Mutating an antibody Fv against a SnoaL-like protein

The target was a SnoaL-like domain-containing protein from Sphingomonadaceae, possibly one domain of it: MDLEKRALAADLLHEFCWRADSGAGTGIAELFTDDATVATPHFRLAGREQIDAWFSERAKPGERTVRHLLSNLRFDEREDGTMEVTAYSMVTILLPTGEAARVAVGTSTDELVFEGGRALFARRQLDIAFEGRLPVDGGAA

The starting binder was an antibody Fv: VH: QVQLQQSGAELMKPGASVKISCKSTGYTNKGFFFEWIKQRPGHGLEWIGEILLLVGLENYNEKFKGKATFTADTSSNTAYMQLSSLTFEDSAVYYCARVDYDEDGIVMDYWGQGTSVTVSS VL: DIVMTQSPSSLSASLGGRVTITCKASQDISIFIGWYQHRPGKGPRLLIHYTFFREPGIPSRFSGGGSGRDYSFNISNLEPEDIATYYCLQYKSPKTFGGGTKLEIK

Structure prediction before any mutation:
């Protein structure tokens, strides 16, 4: 029981990162409930349409190289069968002309629901602990 | 590579409204915010607010709510700011800028050249 | 709102000289600060972001530093093109500018 839900939850978080980074945004909104939200300290996306538009646009190839790295996943199943997942995140972004990658280190806090043998995001909260730059070789133009 | 081109100078009377445009060209996706900044003569820069081009999400500095209204035309990569009920204090140069609000940063990395609005009787 | 206190409000310096501009935040901004150059008749230009990092094409004579609430910006080997007003911007939340520093070169 807990092991299967934890596996589905981890797969959901990893699949989001794959679609955002390497999958050109294809089907990102399918990972969310219809009324899901995504929030950062600076803005909020409400509903599947806004989420799809935002992440599909940002995942378009050729403009930047992005990698979302997740670690230290913690799983908290609630009495109603939903699950909260927290993770440390490290997101690196290198622009085609950049000499250094932007690095954001923070925390994701996700509320998941389970429907039809699948996990879905109901709410994503993305917080930033700090940002910086990582010099790169051969990645700069 | 990214360029922001603003509409031309405006001479206005008190009480009127004016609409300023800012068009983005170059290698841009549409998942960024247009930022609006005010600079009165002899004064520093003041953030007015922003609009997300892609879906039209708006955030305002509380000071400018009711004064400024943002709109966007996604098909033309153009954002607009309307200033209403103009007073002499609205005489300023108005800048647009870009912010790429992925989860990593909020830096205004590209700016327009500014639009001068002069309010006089 | 986070208040940015920028000092000095104006500077006069010689060609080839060095200047330092400071910004103090009313609370910890965790290196979320940028430095902008604003020449008359042009839009502002980002020089340095995240306290330390020069934008592509910005000469090494421009540098930044600091942490917590206290930040600095330095220009060495001053050139005539450096005549401008310089601003800090904190972008932790919400965005606020420092009051600006007008640099003149005599």
């Amino acid at each position: 029981m807990d092991l299967e839900k934890r596996a589905l939850a981890a797969d959901l978080l990893h699949e989001f990162c794959w679609r955002a980074d390497s999958g050109a945004g294809t089907g990102i909104a399918e990972l969310f409930t219809d009324d899901a939200t995504v929030a950062t300290p600076h803005f909020r996306l409400a509903g599947r349409e806004q989420i799809d538009a935002w992440f599909s646009e940002r995942a378009k190839p050729g403009e930047r190289t992005v990698r979302h790295l997740l670690s230290n996943l913690r799983f908290d199943e609630r009495e109603d069968g939903t699950m909260e997942v927290t993770a440390y995140s490290m997101v690196t972004i290198l622009l085609p002309t950049g000499e250094a990658a932007r690095v954001a280190v923070g925390t994701s806090t996700d509320e998941l629901v389970f429907e039809g043998g699948r996990a879905l995001f109901a709410r994503r909260q993305l917080d930033i602990a700090f940002e910086g730059r990582l010099p790169v070789d051969g990645g700069a133009a | 590579q990214v360029q922001l081109q603003q509409s031309g100078a405006e001479l206005m009377k008190p009480g009127a409204s004016v609409k300023i445009s800012c068009k983005s060209t170059g290698y841009t996706n549409k998942g960024f915010f247009f930022e609006w900044i005010k600079q009165r003569p002899g004064h520093g820069l003041e953030w007015i607010g922003e609009i997300l081009l892609l879906v039209g999400l708006e955030n305002y500095n509380e000071k400018f709510k009711g004064k400024a209204t943002f709109t966007a035309d996604t098909s033309s990569n153009t954002a607009y700011m309307q200033l209403s009920s103009l007073t002499f204090e609205d005489s300023a140069v108005y800048y647009c800028a870009r912010v790429d609000y992925d989860e990593d940063g909020i830096v205004m990395d590209y700016w327009g050249q500014g639009t001068s609005v002069t309010v006089s009787s | 709102d986070i208040v940015m206190t920028q000092s000095p409000s104006s500077l006069s310096a010689s060609l080839g000289g060095r200047v330092t501009i400071t910004c103090k935040a009313s609370q910890d901004i965790s290196i979320f600060i940028g430095w902008y150059q604003h020449r008359p008749g042009k839009g502002p230009r980002l020089l340095i972001h995240y306290t330390f990092f020069r934008e592509p094409g910005i000469p090494s004579r421009f540098s930044g530093g600091g942490s917590g609430r206290d930040y600095s910006f330095n220009i060495s080997n001053l050139e005539p093109e450096d005549i401008a007003t310089y601003y800090c911007l904190q972008y932790k939340s919400p965005k606020t500018f420092g009051g600006g520093t007008k640099l003149e070169i005599k």

The site spanned the target's His42 loop and neighboring strand, a helix carrying Trp54 and Glu57, and strands bearing His68, Arg102 and Leu126 to Arg133. Numbering is sequential along each chain; binder residues are marked VH or VL, and unmarked residues are the target's. All structures and binding effects here were computed rather than measured, and may be mistaken.

The first variant combined VH p.Gly31Arg and VH p.Asp104Tyr. The glycine's backbone had hydrogen-bonded to Arg58, and the aspartate had rested against Ala104. The predicted grip on the target tightened, and this variant became the current lead. VH Arg31 lay against Trp54 and Glu57, though near the like-charged Arg58. VH Tyr104 hydrogen-bonded to His68 and packed against it, Val91 and Leu126. An aromatic ring plausibly suited that largely nonpolar patch, but neither mutation was tested alone.

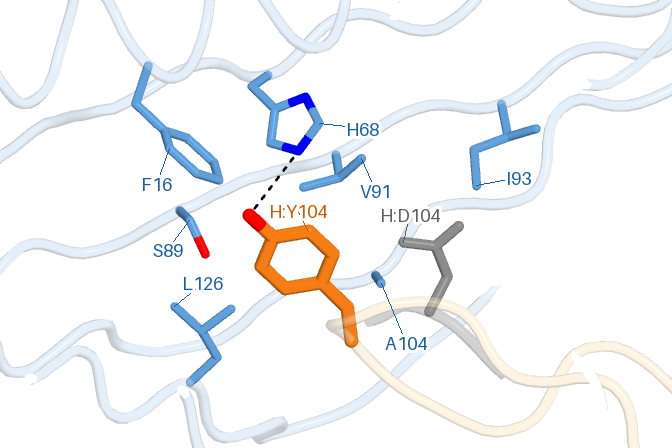
VH p.Asp104Tyr near His68, Val91 and Leu126, with the old side chain gray, the new one orange and target residues blue. Throughout, dashed lines are the polar contacts of just the one model drawn; the description keeps to bonds found in a majority of the models.

Next came VH p.Asn29Ser, p.Arg31Asn and p.Tyr104Asp. VH Asn29 had only grazed Glu57, Arg58 and Ala59, while the arginine and tyrosine made the contacts just described. Applied to the current lead, the set was predicted to be detrimental to binding. VH Asn31 hydrogen-bonded to the Trp54 backbone, and VH Asp102 gained salt bridges, but VH Asp104 merely brushed Arg102. Losing the ring's packing probably contributed.

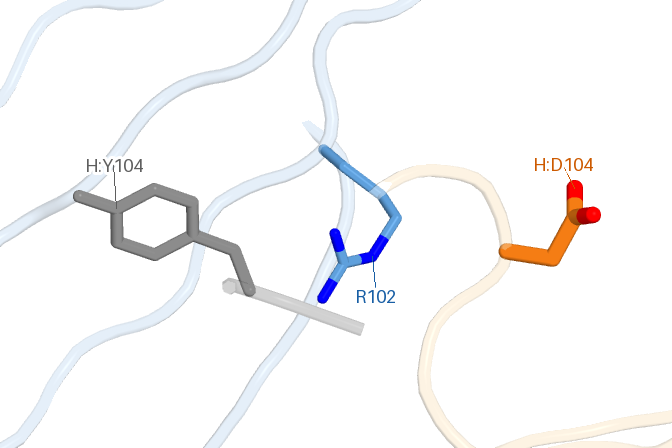
VH p.Tyr104Asp near Arg102, with the old binder laid onto the new pose.

VL p.Phe53Asn replaced a CDR-L2 ring that lay against Glu131. When introduced, it improved predicted binding, giving a new lead. The asparagine kept that contact and added a hydrogen bond to the Glu131 backbone, while VH Asp102 gained a salt bridge to Arg64. A small polar group may suit this charged neighborhood better than a hydrophobic ring.

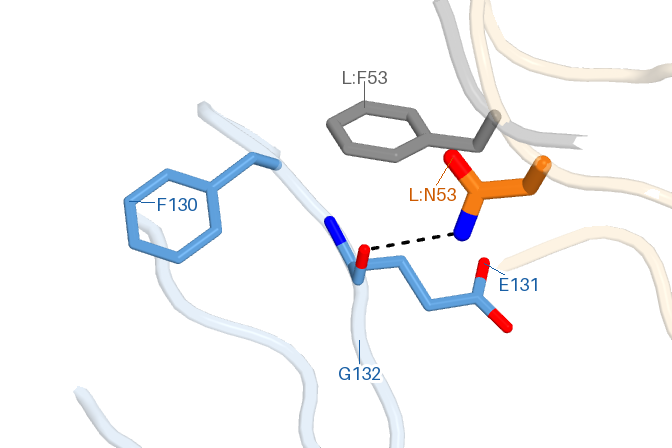
VL p.Phe53Asn beside Phe130, Glu131 and Gly132.

VL p.Ile31Leu was paired with VL p.Tyr50Asp. Both original residues packed against Ile128, and the tyrosine also touched Glu131 and hydrogen-bonded to His42. In the computational screen, the pair was predicted to weaken binding greatly. Both replacements were left with only glancing contacts, and the pose shifted. Aspartate lacks the reach to span His42 and Ile128, which may explain part of the loss.

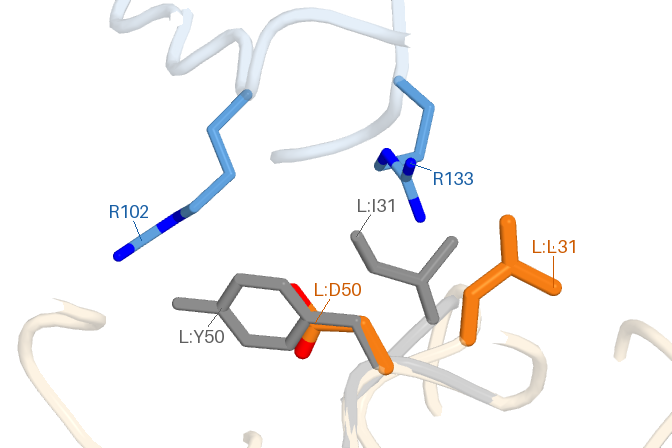
VL p.Tyr50Asp and p.Ile31Leu with Arg102 and Arg133, the old binder laid onto the new pose.

Another variant carried VH p.Leu54His, VL p.Ile31Val and VL p.Asn53His. The leucine had sat against Ala53, Trp54 and Glu57, the isoleucine against Ile128, and the asparagine against Glu131. Were the current lead to take on all three, the expected result would be a large loss of binding. VH His54 and VL Val31 made no lasting contact, and VL His53 scarcely reached Glu131. With packing gone in several places, no single mutation could be blamed.

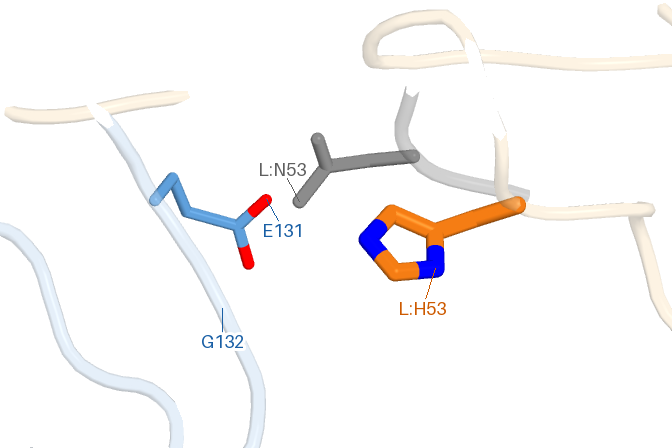
VL p.Asn53His beside Glu131 and Gly132.

VH p.Arg31Asn was then combined with VH p.Val107Pro. The arginine lay along Trp54, Glu57 and Arg58, close to positive charges, and the valine skimmed Arg102. The modelled grip loosened. The asparagine kept those neighbors and bonded to the Trp54 backbone, so its contacts did not explain the decline. The proline made no stable contact, and VH Tyr104 left His68, perhaps because proline constrained the CDR-H3 backbone.

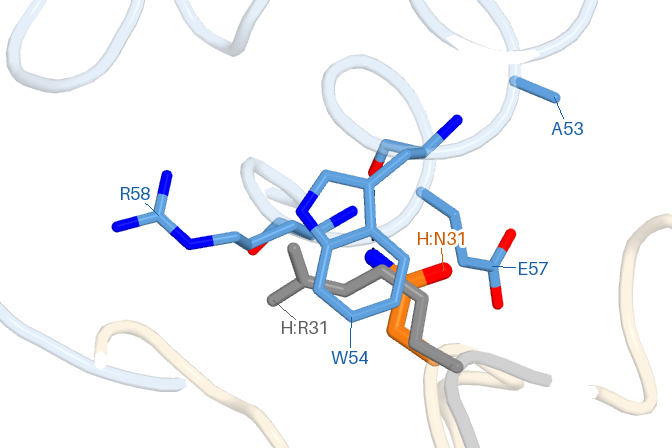
VH p.Arg31Asn beside Ala53, Trp54, Glu57 and Arg58.

VH p.Tyr27Leu, p.Arg31Leu and p.Leu54Arg changed a tyrosine with no lasting target contact and two residues lying against the Trp54 helix. Together they were predicted to be highly detrimental to binding. VH Leu27 stayed out of contact, VH Leu31 missed Arg58, and VH Arg54 kept only Glu57. VH Lys30 also lost its hold on Glu57. A charged side chain was probably a poor substitute for leucine against Ala53 and Trp54.

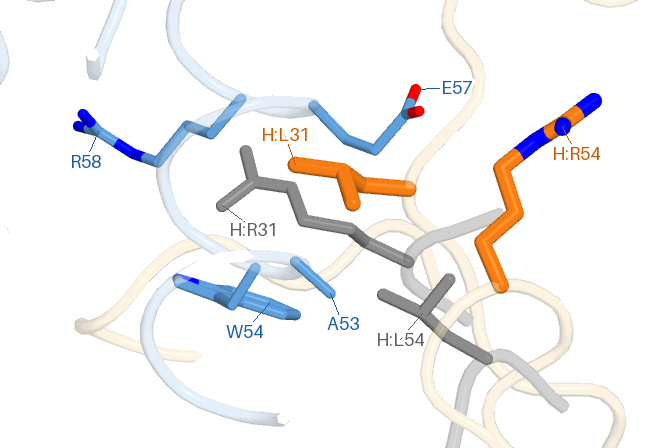
VH p.Arg31Leu and p.Leu54Arg beside Ala53, Trp54, Glu57 and Arg58.

VH p.Val55Ile enlarged a CDR-H2 residue that touched Gln50. When introduced, it had essentially no effect on predicted binding, and the current lead stayed. Isoleucine touched the same glutamine, so its extra carbon apparently added little.

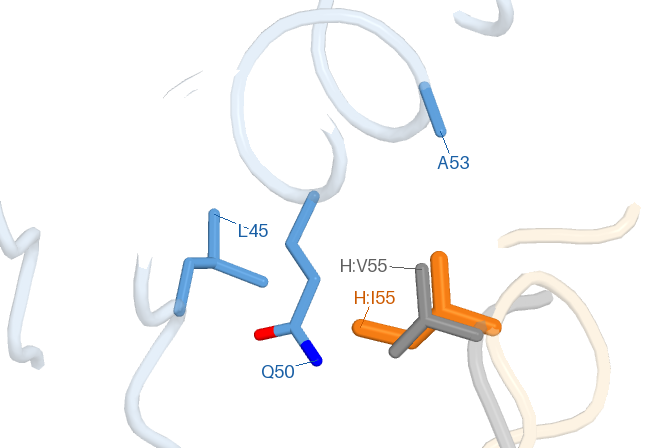
VH p.Val55Ile near Leu45, Gln50 and Ala53.

VH p.Leu52Ile came with VL p.Tyr50Asn. The leucine had packed against Trp54, and the tyrosine against His42, Ile128 and Glu131. In the screen, this pair was predicted to weaken binding. VH Ile52 only brushed Phe43 and Trp54, while VL Asn50 hydrogen-bonded to Glu131 but lost His42 and Ile128. The new bond apparently could not make up for the lost packing.

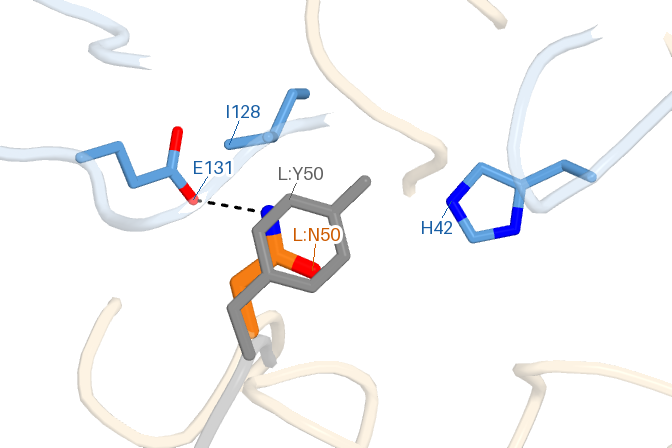
VL p.Tyr50Asn with His42, Ile128 and Glu131.

VH p.Ile106Asp, VL p.Tyr50Leu and VL p.Tyr91Leu all altered residues around His42, which the isoleucine grazed and both tyrosines packed against. The modelled result of taking them on was a large loss of binding. Neither leucine held a target contact, and the aspartate hardly reached His42. This suggested that hydrophobicity alone could not replace the tyrosines' reach and flat rings.

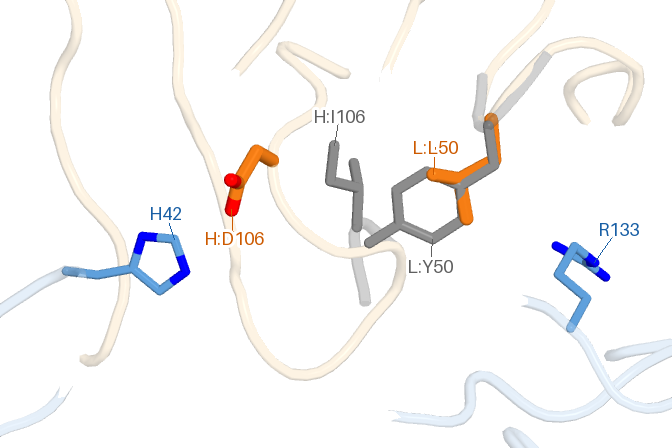
VL p.Tyr50Leu and VH p.Ile106Asp with His42 and Arg133, the old binder laid onto the new pose.

VL p.Ile31Glu put a charge where isoleucine had met Ile128. The predicted grip loosened. The glutamate found no stable partner, VL Tyr50 moved from His42 toward Ala129 and Phe130, and VH Tyr104 lost its bond to His68. As a single mutation, this was direct evidence that the position preferred isoleucine to an acid, probably for its nonpolar fit.

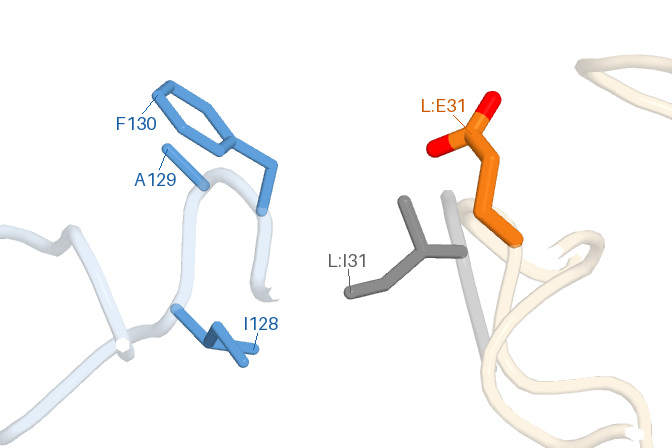
VL p.Ile31Glu near Ile128, Ala129 and Phe130.

The next variant held VH p.Lys30Ala, p.Glu103Asp and p.Ile106Glu. The lysine had touched Glu57 and bonded to it through its backbone, the glutamate had paired with Arg58, and the isoleucine had skimmed His42 and Arg102. Applied together, they were predicted to be detrimental to binding. VH Ala30 and VH Asp103 preserved their interactions. VH Glu106 formed a salt bridge to Arg102, but VH Asp102 lost its own, so the new acid may only have exchanged one pairing for another.

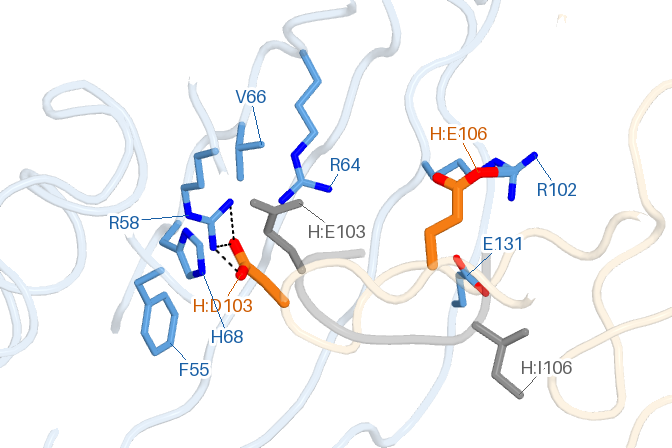
VH p.Glu103Asp and p.Ile106Glu among Arg58, Arg64, His68 and Arg102.

VH p.Phe33Asp and VL p.Tyr50Leu replaced rings that rested on Phe43 and on His42, Ile128 and Glu131, respectively. When introduced, they severely impaired predicted binding. The complex could not be modelled reliably, so the new contacts were unknown. Removing aromatic packing from adjacent target residues was a plausible but uncertain cause.

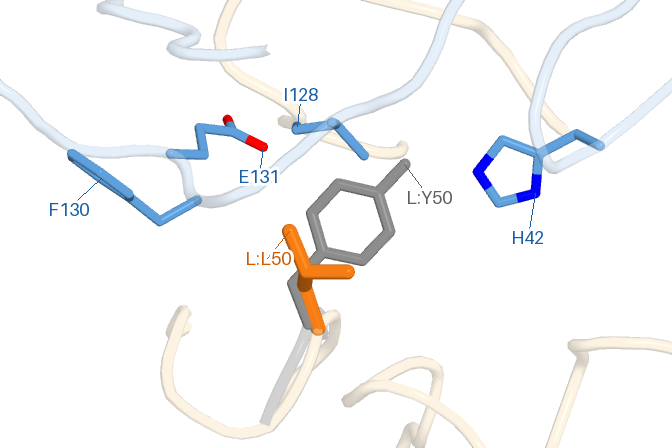
VL p.Tyr50Leu with His42, Ile128, Phe130 and Glu131, the variant laid onto the earlier design's pose.

VL p.Asn53Thr changed the residue bonded to the Glu131 backbone. In the screen, it was predicted to leave binding about unchanged, and the current lead was kept. Threonine only grazed Glu131 and Arg133, and VH Tyr104 lost its bond to His68. Neither hydrogen bond therefore seemed essential, and the earlier gain at VL position 53 may have come from replacing phenylalanine with something small and polar.

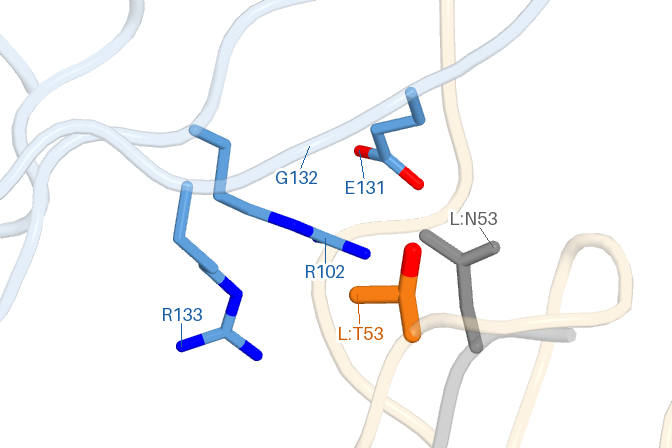
VL p.Asn53Thr near Arg102, Glu131, Gly132 and Arg133.

VH p.Val55Ile returned alongside VH p.Leu57Gln and p.Asp109Glu. The valine had touched Gln50, the leucine had brushed Arg44, and the aspartate had no lasting target contact. The expected result of taking them on was an improvement in binding, and this variant became the current lead. VH Ile55 reached Leu45 as well as Gln50, VH Gln57 hydrogen-bonded to the Arg44 backbone, and VH Glu109 remained out of contact. Since the isoleucine alone had been neutral, the glutamine's amide was a likely contributor, though it was never isolated.

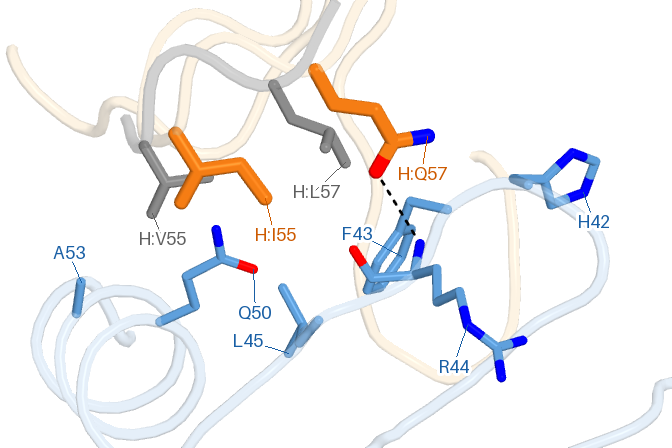
VH p.Val55Ile and p.Leu57Gln near Arg44, Leu45 and Gln50.

That variant was the best overall, with a confidently modelled interface and far better predicted binding than the start. It carried VH p.Gly31Arg, p.Val55Ile, p.Leu57Gln, p.Asp104Tyr and p.Asp109Glu, plus VL p.Phe53Asn.

Its sequence was: VH: QVQLQQSGAELMKPGASVKISCKSTGYTNKRFFFEWIKQRPGHGLEWIGEILLLIGQENYNEKFKGKATFTADTSSNTAYMQLSSLTFEDSAVYYCARVDYDEYGIVMEYWGQGTSVTVSS VL: DIVMTQSPSSLSASLGGRVTITCKASQDISIFIGWYQHRPGKGPRLLIHYTFNREPGIPSRFSGGGSGRDYSFNISNLEPEDIATYYCLQYKSPKTFGGGTKLEIK

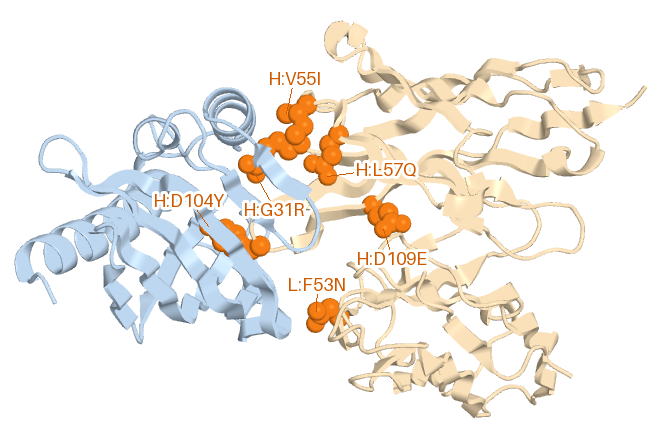
The whole final complex, with the target pale blue, the binder pale orange and side chains that differ from the start as orange spheres.

For this target, the predictions favored aromatic rings around His42 and Phe43, from VL Tyr50, VL Tyr91, VH Phe33 and VH Tyr101, and VH Tyr104 against His68 and Val91. They favored leucines at VH 52 and 54 with VH Arg31 along the Trp54 helix, and VL Ile31 against Ile128. Polar residues fitted elsewhere: asparagine or threonine at VL 53, VH Gln57 by the Arg44 backbone, and VH Asp102 paired with Arg64 and Arg102. Although much of this evidence came from combined mutations, the predictions argued against shrinking the rings, putting charges on nonpolar contacts, or giving up packing for a new hydrogen bond.